# A nanobody against the helical edge of an EthD domain

An exposed helix and the loop that follows it pose an awkward chemical problem. Their nonpolar side chains lie among acidic groups and backbone atoms that are otherwise satisfied by water, so a binder has to cover the former without stranding the latter. Here that surface belonged to an EthD domain-containing protein from Helotiales, and the binder was a nanobody. All structures and binding outcomes below came from prediction, and none was measured.

The target, possibly one domain of the full protein: MAPTTVTFLYPVVPVTSKPFNFEYYLATHMPWVQKSWSKFGLQKWEVMKLDPVGGYTTELIMHWESLEAFRKALEEDSVDIMADIPNFSTVSPVQIWGDVVGGN

The starting nanobody: QVQLQESGGGLVQPGGSLRLSCIASGRTDSLSTMGWFRQVPGKERTFVSGINLFIGLTYYVNSVKGRFTISRDRAKNTVYLQMNSLKPEDTAVYYCAAIKSLKDVKYWGQGTQVTVSS

The two are predicted to dock like this:
């Protein structure tokens, strides 16, 4: 099975909306995700504060053993993790994923 | 501050289909998951199906997988449960729910009766 990255991109929000809550995300949400999903094959995660000119403020990259591993984590242990989104975002993320087909 | 209104229940023969609807009104900014629970007399409400409104991920209890489909119409603030291949065991009051977690339901609808009878 090929290693897979799964990326969540959070769009820019209007200035009148709450911005993405990096403090909560890094202190509470992502440690919870790591604790819960490591057993399914989550290997590494990175969170980036993005230049908003591209239309997004926040990127999560997750490195998984495989896409099947990520899908199993979603099936078995994701209801509460995903219900937490309103605590750090007012907008839905874009999800993209793919197999690693090259690199250093 | 959120109200949920179900519709679409009724009487149907085994093997038949029904579509439940749940319209949400009020301010739902903090809600991320909506779904359906069901209850037979004398028992607790049990989870049936849910959809995360942020990422579109759908959830089903094993007994309904392949038969029930949850979906959402964002423009109408409505969640649907398409119930196919209905069995007498599906007979229950179905409640729409807005949840913070599977153990922490924030808002309930009034319920709609589904009866599967030959």
């Amino acid at each position: 099975m090929a290693p897979t990255t799964v990326t969540f991109l959070y769009p820019v929000v209007p200035v009148t909306s709450k911005p993405f809550n990096f403090e909560y995300y890094l202190a509470t949400h992502m440690p919870w995700v790591q604790k819960s999903w490591s057993k399914f094959g989550l290997q590494k995660w990175e969170v980036m504060k993005l230049d908003p000119v591209g239309g997004y403020t926040t990127e999560l990259i997750m490195h998984w053993e495989s896409l099947e591993a990520f899908r199993k984590a979603l099936e078995e242990d994701s209801v509460d993790i995903m219900a937490d989104i309103p605590n750090f975002s007012t907008v839905s993320p874009v999800q993209i994923w793919g197999d690693v087909v090259g690199g250093n | 501050q959120v109200q949920l209104q179900e519709s679409g229940g009724g009487l149907v023969q085994p093997g038949g289909s029904l579509r439940l609807s749940c319209i949400a009104s009020g301010r739902t900014d903090s809600l991320s998951t909506m779904g359906w629970f069901r209850q037979v007399p004398g028992k607790e409400r049990t989870f049936v199906s849910g959809i995360n409104l942020f990422i579109g991920l759908t959830y089903y209890v094993n007994s309904v997988k392949g038969r029930f489909t949850i979906s959402r119409d964002r423009a109408k603030n409505t969640v649907y449960l398409q119930m196919n291949s209905l069995k007498p065991e599906d007979t229950a009051v179905y409640y729409c729910a807005a949840i913070k977690s599977l153990k922490d339901v924030k808002y309930w609808g009034q319920g709609t009766q589904v009866t599967v009878s030959s």

Numbering runs sequentially along each chain, with no antibody scheme applied. The site spanned the target's helical stretch from L74 to P86, the loop from S89 to P93, and the strand residue Q95. Each mutant was made from, and compared with, the best design so far, called the reference.

## CDR2 and the helix

The first mutant combined D29F in CDR1 with N52H in CDR2. The binder's D29 had no steady target contact, while its N52 hydrogen-bonded to the backbone of target M82. The pair was predicted to bind far worse, and no reliable pose emerged. A histidine ring may have been unable to reproduce the amide's bond, although D29F could also have contributed.

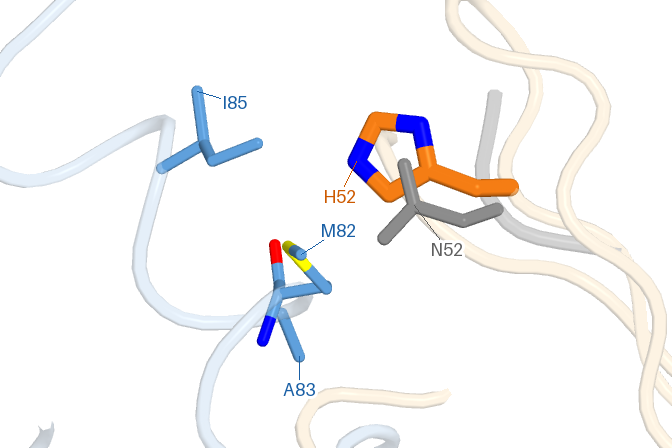
Binder N52H, overlaid on the earlier design's pose near target M82, A83 and I85, with the old side chain gray, the new one orange and target residues blue, as in all close-ups. These views use one predicted model apiece and draw its polar contacts as dashes; the text goes by what most predictions agree on, which may be fewer bonds.

Y59L replaced a CDR2 tyrosine that hydrogen-bonded to target S78 and rested against V79. This mutant was predicted to bind far worse and could not be placed with confidence. Leucine lacks both the hydroxyl and the flat ring, but without a pose it was unclear whether either loss mattered.

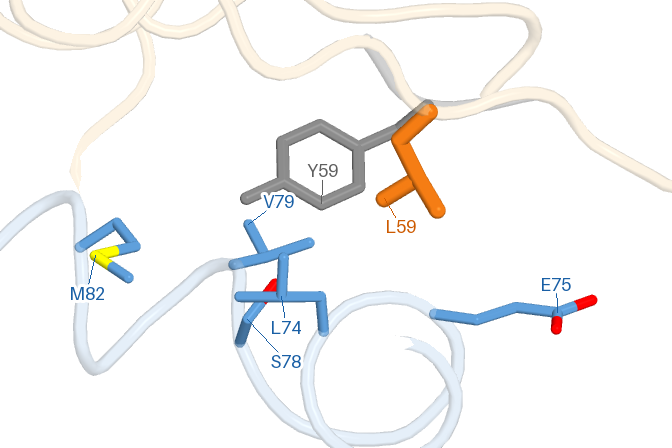
Binder Y59L, overlaid on the earlier design's pose near target L74, E75, S78, V79 and M82.

Y59W put a larger aromatic in place of the same tyrosine, facing target S78 and V79. Predicted binding was far worse, again with no dependable pose. Aromatic character alone was evidently insufficient, and the indole may have been too bulky beside the helix.

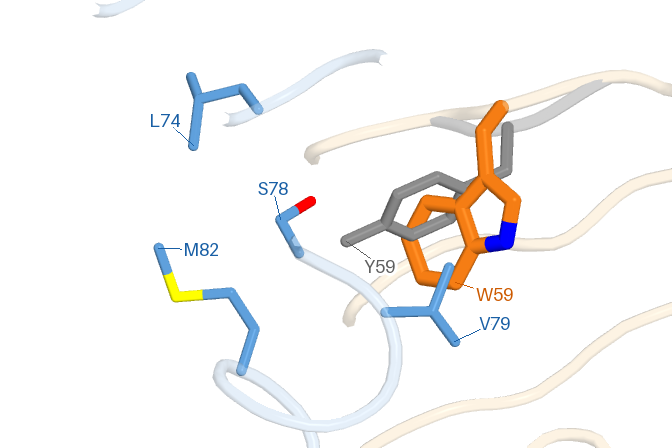
Binder Y59W, overlaid on the earlier design's pose near target L74, S78, V79 and M82.

## The rim and the tip of CDR3

S30V in CDR1 came with L53I in CDR2. The original residues only grazed the target, S30 at P86 and L53 at S92. The mutant was predicted to bind worse, and its placement was uncertain. Such faint contacts did not explain the result, though both new residues branch at the β-carbon and might have altered their loops.

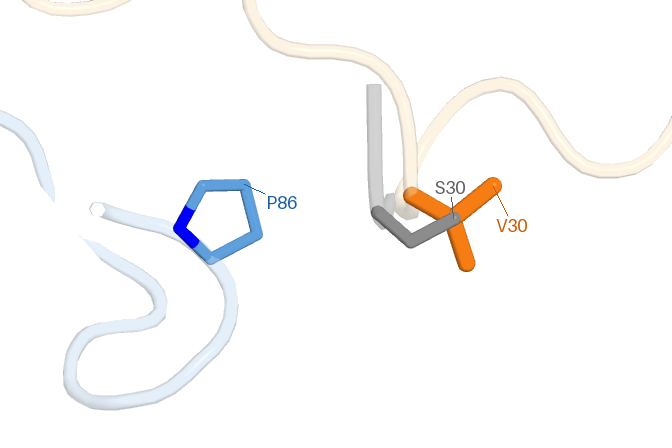
Binder S30V beside target P86.

In CDR3, L102I changed a leucine that lay against target V79 and hydrogen-bonded through its backbone to D80. The isomer was predicted to bind worse and gave no trustworthy pose. Moving the branch closer to the main chain may have disturbed the packing or that bond.

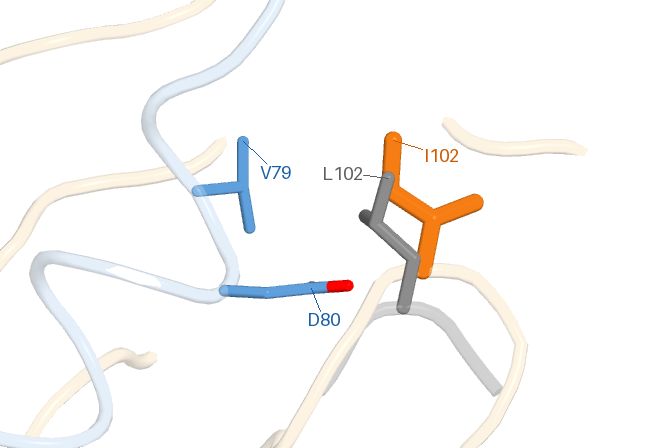
Binder L102I beside target V79 and D80.

## Around P86 and the adjoining loop

The next mutant paired S32N with F54W. In CDR1, S32 touched target A83 and P86 and hydrogen-bonded to the A83 backbone. In CDR2, F54 covered target I85, P86 and V91, with a backbone hydrogen bond to S92. Together the substitutions were predicted to bind far better, and both entered the reference.

N32 touched only target P86. W54 kept the phenylalanine's contacts and extended its packing to target S89, T90 and S92, while the binder's Y59 now also pressed against S78. The broader indole plausibly covered more of the loop, but this comparison could not divide the credit.

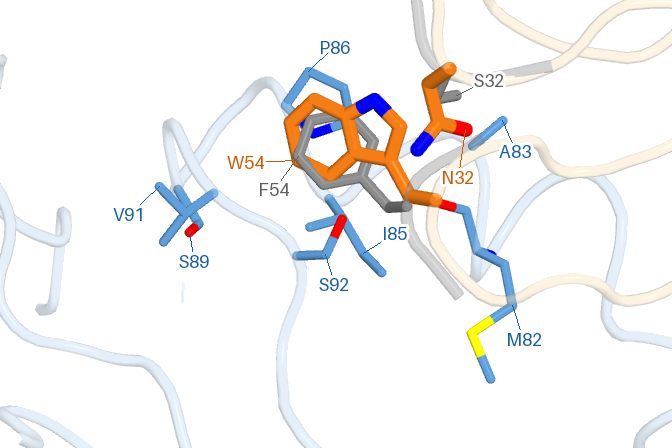
Binder F54W and S32N among target M82, A83, I85, P86, S89, V91 and S92.

N32A then trimmed the asparagine that lay on target P86. The result was predicted to bind worse. Alanine touched target A83 instead, and in CDR3 both the packing of S101 and the backbone bond of L102 to target D80 disappeared. A smaller residue here may have let the binder sit differently on the helix.

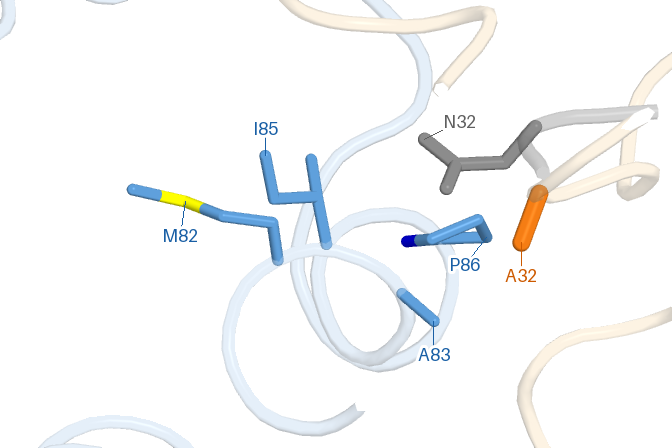
Binder N32A near target M82, A83, I85 and P86.

I99H altered a CDR3 isoleucine that just brushed target V79. Binding was predicted to be far worse, with no credible pose. So slight a contact offered little explanation, and the isoleucine may instead have supported its own loop.

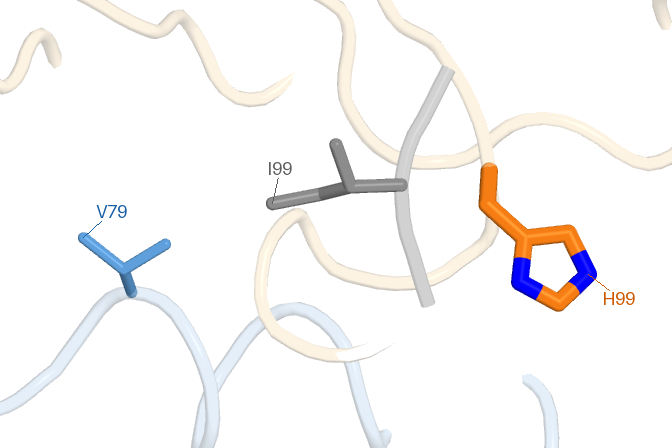
Binder I99H, overlaid on the earlier design's pose near target V79.

N32S returned the residue against target P86 to its starting identity, leaving W54 in place. This reversion was predicted to bind worse, even though serine touched target P86 and recovered the hydrogen bond to the A83 backbone. Asparagine thus had value of its own alongside W54. Since it outperformed both smaller residues, its size may have mattered more than that bond.

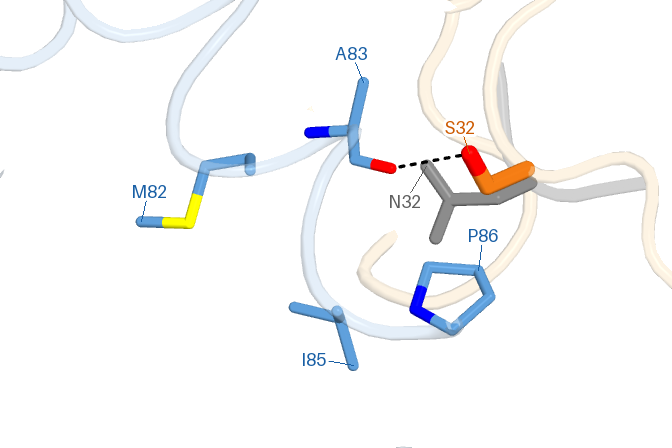
Binder N32S near target M82, A83, I85 and P86.

## CDR2 between helix and strand

I55V and L57F arrived together. The binder's I55 nestled against target I85, P93 and Q95, and its L57 against L74 and M82. The mutant was predicted to bind far worse and lacked a convincing pose. Both positions stayed hydrophobic, so the likelier problem was shape: a gap left by valine, crowding by phenylalanine, or both.

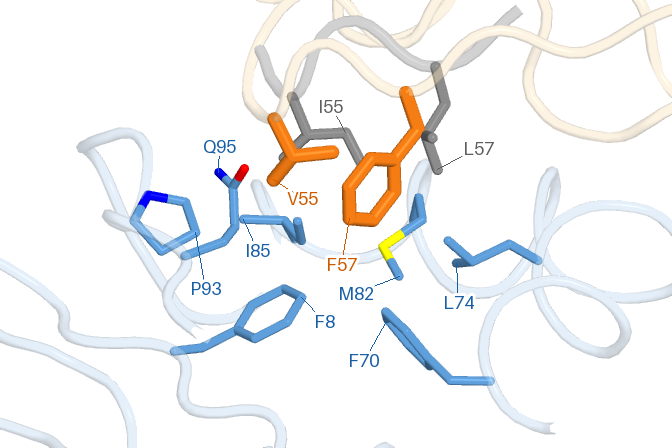
Binder I55V and L57F among target F8, F70, L74, M82, I85, P93 and Q95.

N52M replaced the amide bonded to the backbone of target M82, while I99T replaced the isoleucine skimming V79. Far worse binding was predicted, and the complex had no reliable arrangement. Methionine cannot donate a side-chain hydrogen bond, but the polar threonine at 99 might have been equally responsible.

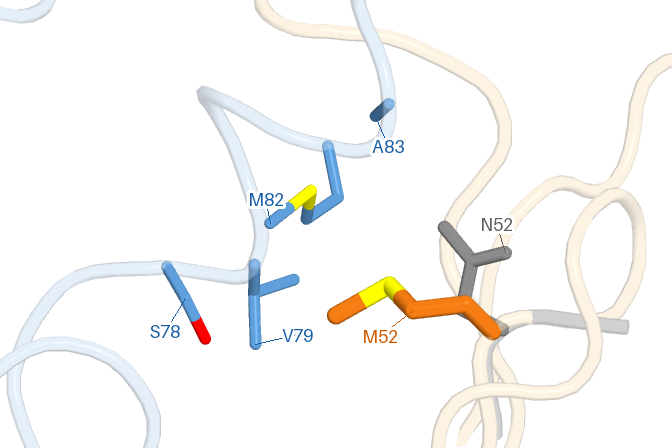
Binder N52M near target S78, V79, M82 and A83.

W54F was combined with G56D. The tryptophan spread over target I85, P86 and the loop from S89 to S92, whereas the glycine had no steady contact. This mutant was predicted to bind worse. F54 retained packing on target I85, V91 and S92 but lost P86, S89, T90 and the backbone bond to S92. D56 found no steady partner, and the binder's Y59 gained a bond to the target S78 backbone. Reduced loop coverage was a plausible cause, although losing glycine's flexibility could also have hurt.

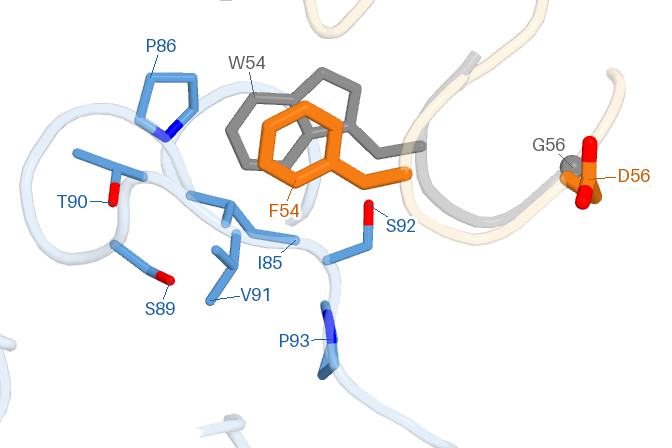
Binder W54F and G56D beside target I85, P86, S89, T90, V91, S92 and P93.

Another mutant carried I55L and K100G. I55 contacted target I85, P93 and Q95, and K100 in CDR3 made only glancing contact with A83. It was predicted to bind far worse, without a dependable pose. Leucine's different branching or a CDR3 loosened by glycine could each have been the reason.

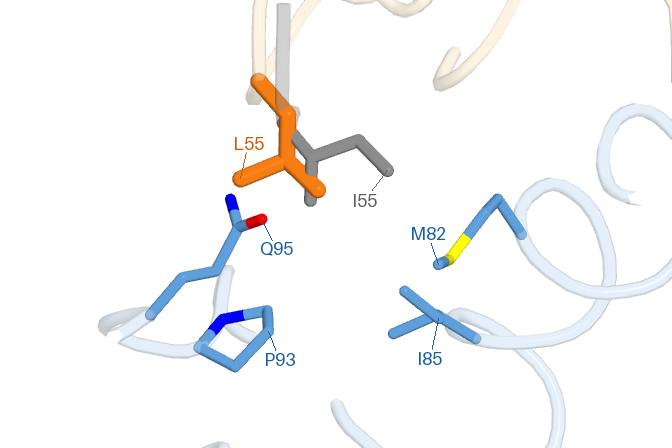
Binder I55L, overlaid on the earlier design's pose near target M82, I85, P93 and Q95.

## The helix near V79 and D80

Y59V removed the tyrosine that hydrogen-bonded to target S78 and lay against both S78 and V79. The mutant was predicted to bind better, and V59 was carried into the reference. Valine kept only the contact with target V79, so the bond to S78 was dispensable in this design. A compact, β-branched residue may have suited the spot better than leucine or tryptophan. Those two had been tried before N32 and W54 were present, however, and the contacts alone did not explain the gain.

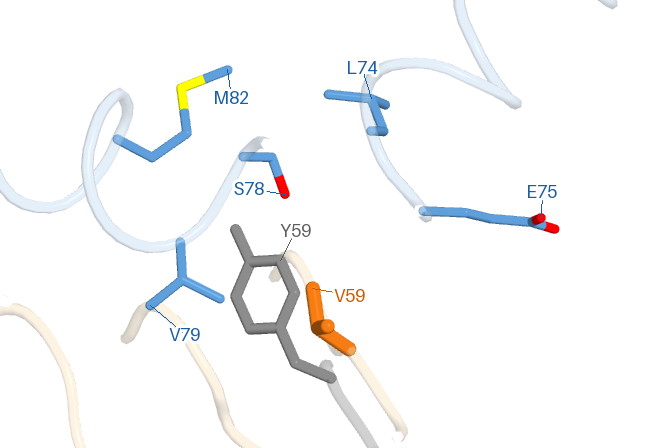
Binder Y59V near target L74, E75, S78, V79 and M82.

S101A and L102I changed neighbouring CDR3 residues. S101 rested on target D80, and L102 touched V79 and D80 while bonding to D80 through its backbone. The combination was predicted to bind far worse and could not be confidently positioned. L102I had already been unfavorable alone, but in an earlier reference, so the share owed to alanine remained uncertain.

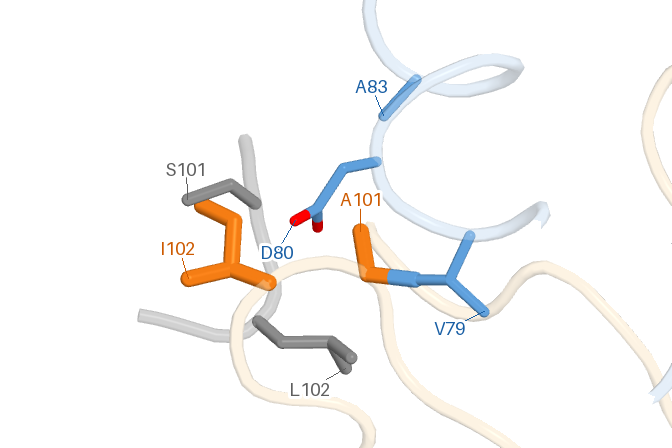
Binder L102I and S101A beside target V79, D80 and A83.

L57E and S101I replaced the leucine against target L74 and the serine against D80. Predicted binding was far worse, and no credible pose was found. Either mismatch might have sufficed, since one substitution brought a charge to a hydrophobic contact and the other brought hydrocarbon bulk to an acid.

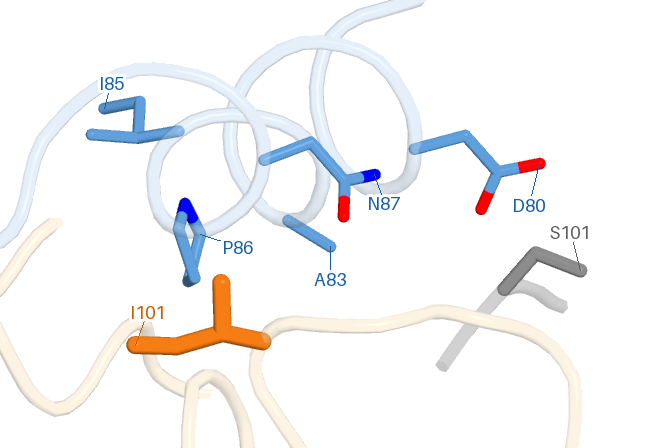
Binder S101I, overlaid on the earlier design's pose near target D80, A83, I85, P86 and N87.

## Backbone bonds across the site

I55L was next paired with L102K. In this reference, I55 packed against target M82, P93 and Q95 and made a backbone hydrogen bond to Q95. L102 covered target V79 and D80, with its backbone bonded to D80. The mutant was predicted to bind far worse.

L55 kept target M82 and P93 but lost Q95 entirely. K102 retained target V79 and the backbone bond, yet no longer packed on D80 and formed no salt bridge with it. The binder's W54 lost target S89, while its T33 and L57 gained contacts with A83 and M82, respectively. The interface seemed to have shifted, though neither substitution could be blamed alone.

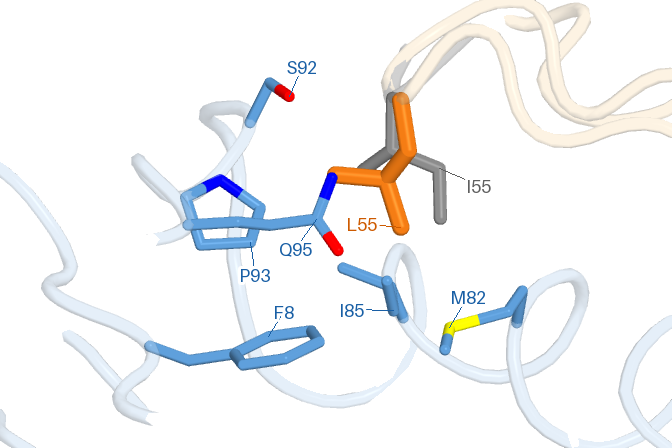
Binder I55L among target F8, M82, I85, S92, P93 and Q95.

N52Q lengthened by one methylene the side chain that hydrogen-bonded to the backbone of target M82. It was predicted to bind far worse, with no reliable pose. Because the amide was preserved, reach and geometry were the likely issue, which also fitted the earlier mutants containing histidine or methionine here.

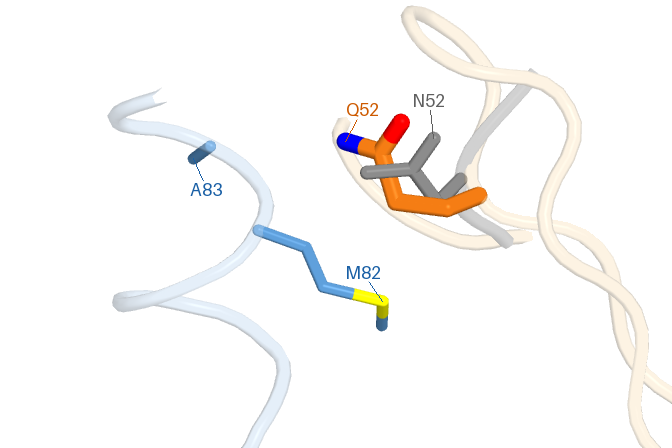
Binder N52Q near target M82 and A83.

## The whole interface

The best design carried S32N, F54W and Y59V. It was predicted to bind far better than the starting nanobody, although its modelled interface was only moderately confident.

Its sequence: QVQLQESGGGLVQPGGSLRLSCIASGRTDSLNTMGWFRQVPGKERTFVSGINLWIGLTVYVNSVKGRFTISRDRAKNTVYLQMNSLKPEDTAVYYCAAIKSLKDVKYWGQGTQVTVSS

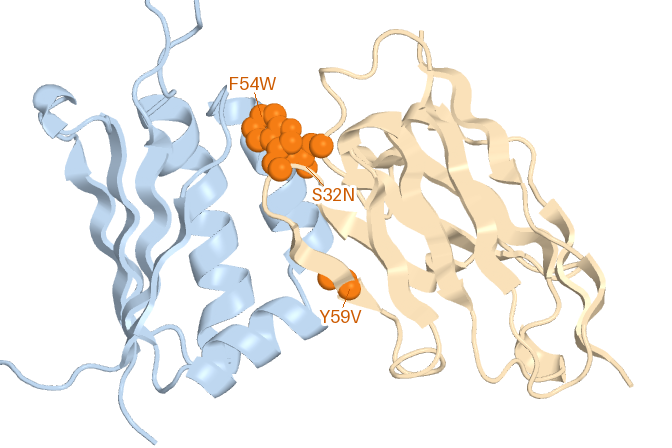
The final complex, with the target pale blue, the binder pale orange and the side chains that differ from the start shown as orange spheres.

The predictions favored an interface carried mainly by CDR2. They preferred a broad aromatic, W54, over target I85, P86 and the adjoining loop, and a short amide, N52, at the M82 backbone. The binder's I55 and L57 supplied aliphatic packing toward target P93, Q95 and L74, though they were only ever changed alongside other residues. Asparagine at binder position 32 suited target P86, and compact valine at 59 suited V79. In CDR3, small S101 and leucine at 102 met target D80 and V79. The framework's K65 formed a salt bridge with target E75, whose importance went untested.

The predictions argued against lengthening N52, shrinking N32, placing histidine at 99 or assuming that leucine and isoleucine were interchangeable. They also disfavored leucine and tryptophan at 59 in the starting design, and mutants that put a charge at 57 or 102. Overall, they favored closely matched side-chain shape over keeping every available hydrogen bond.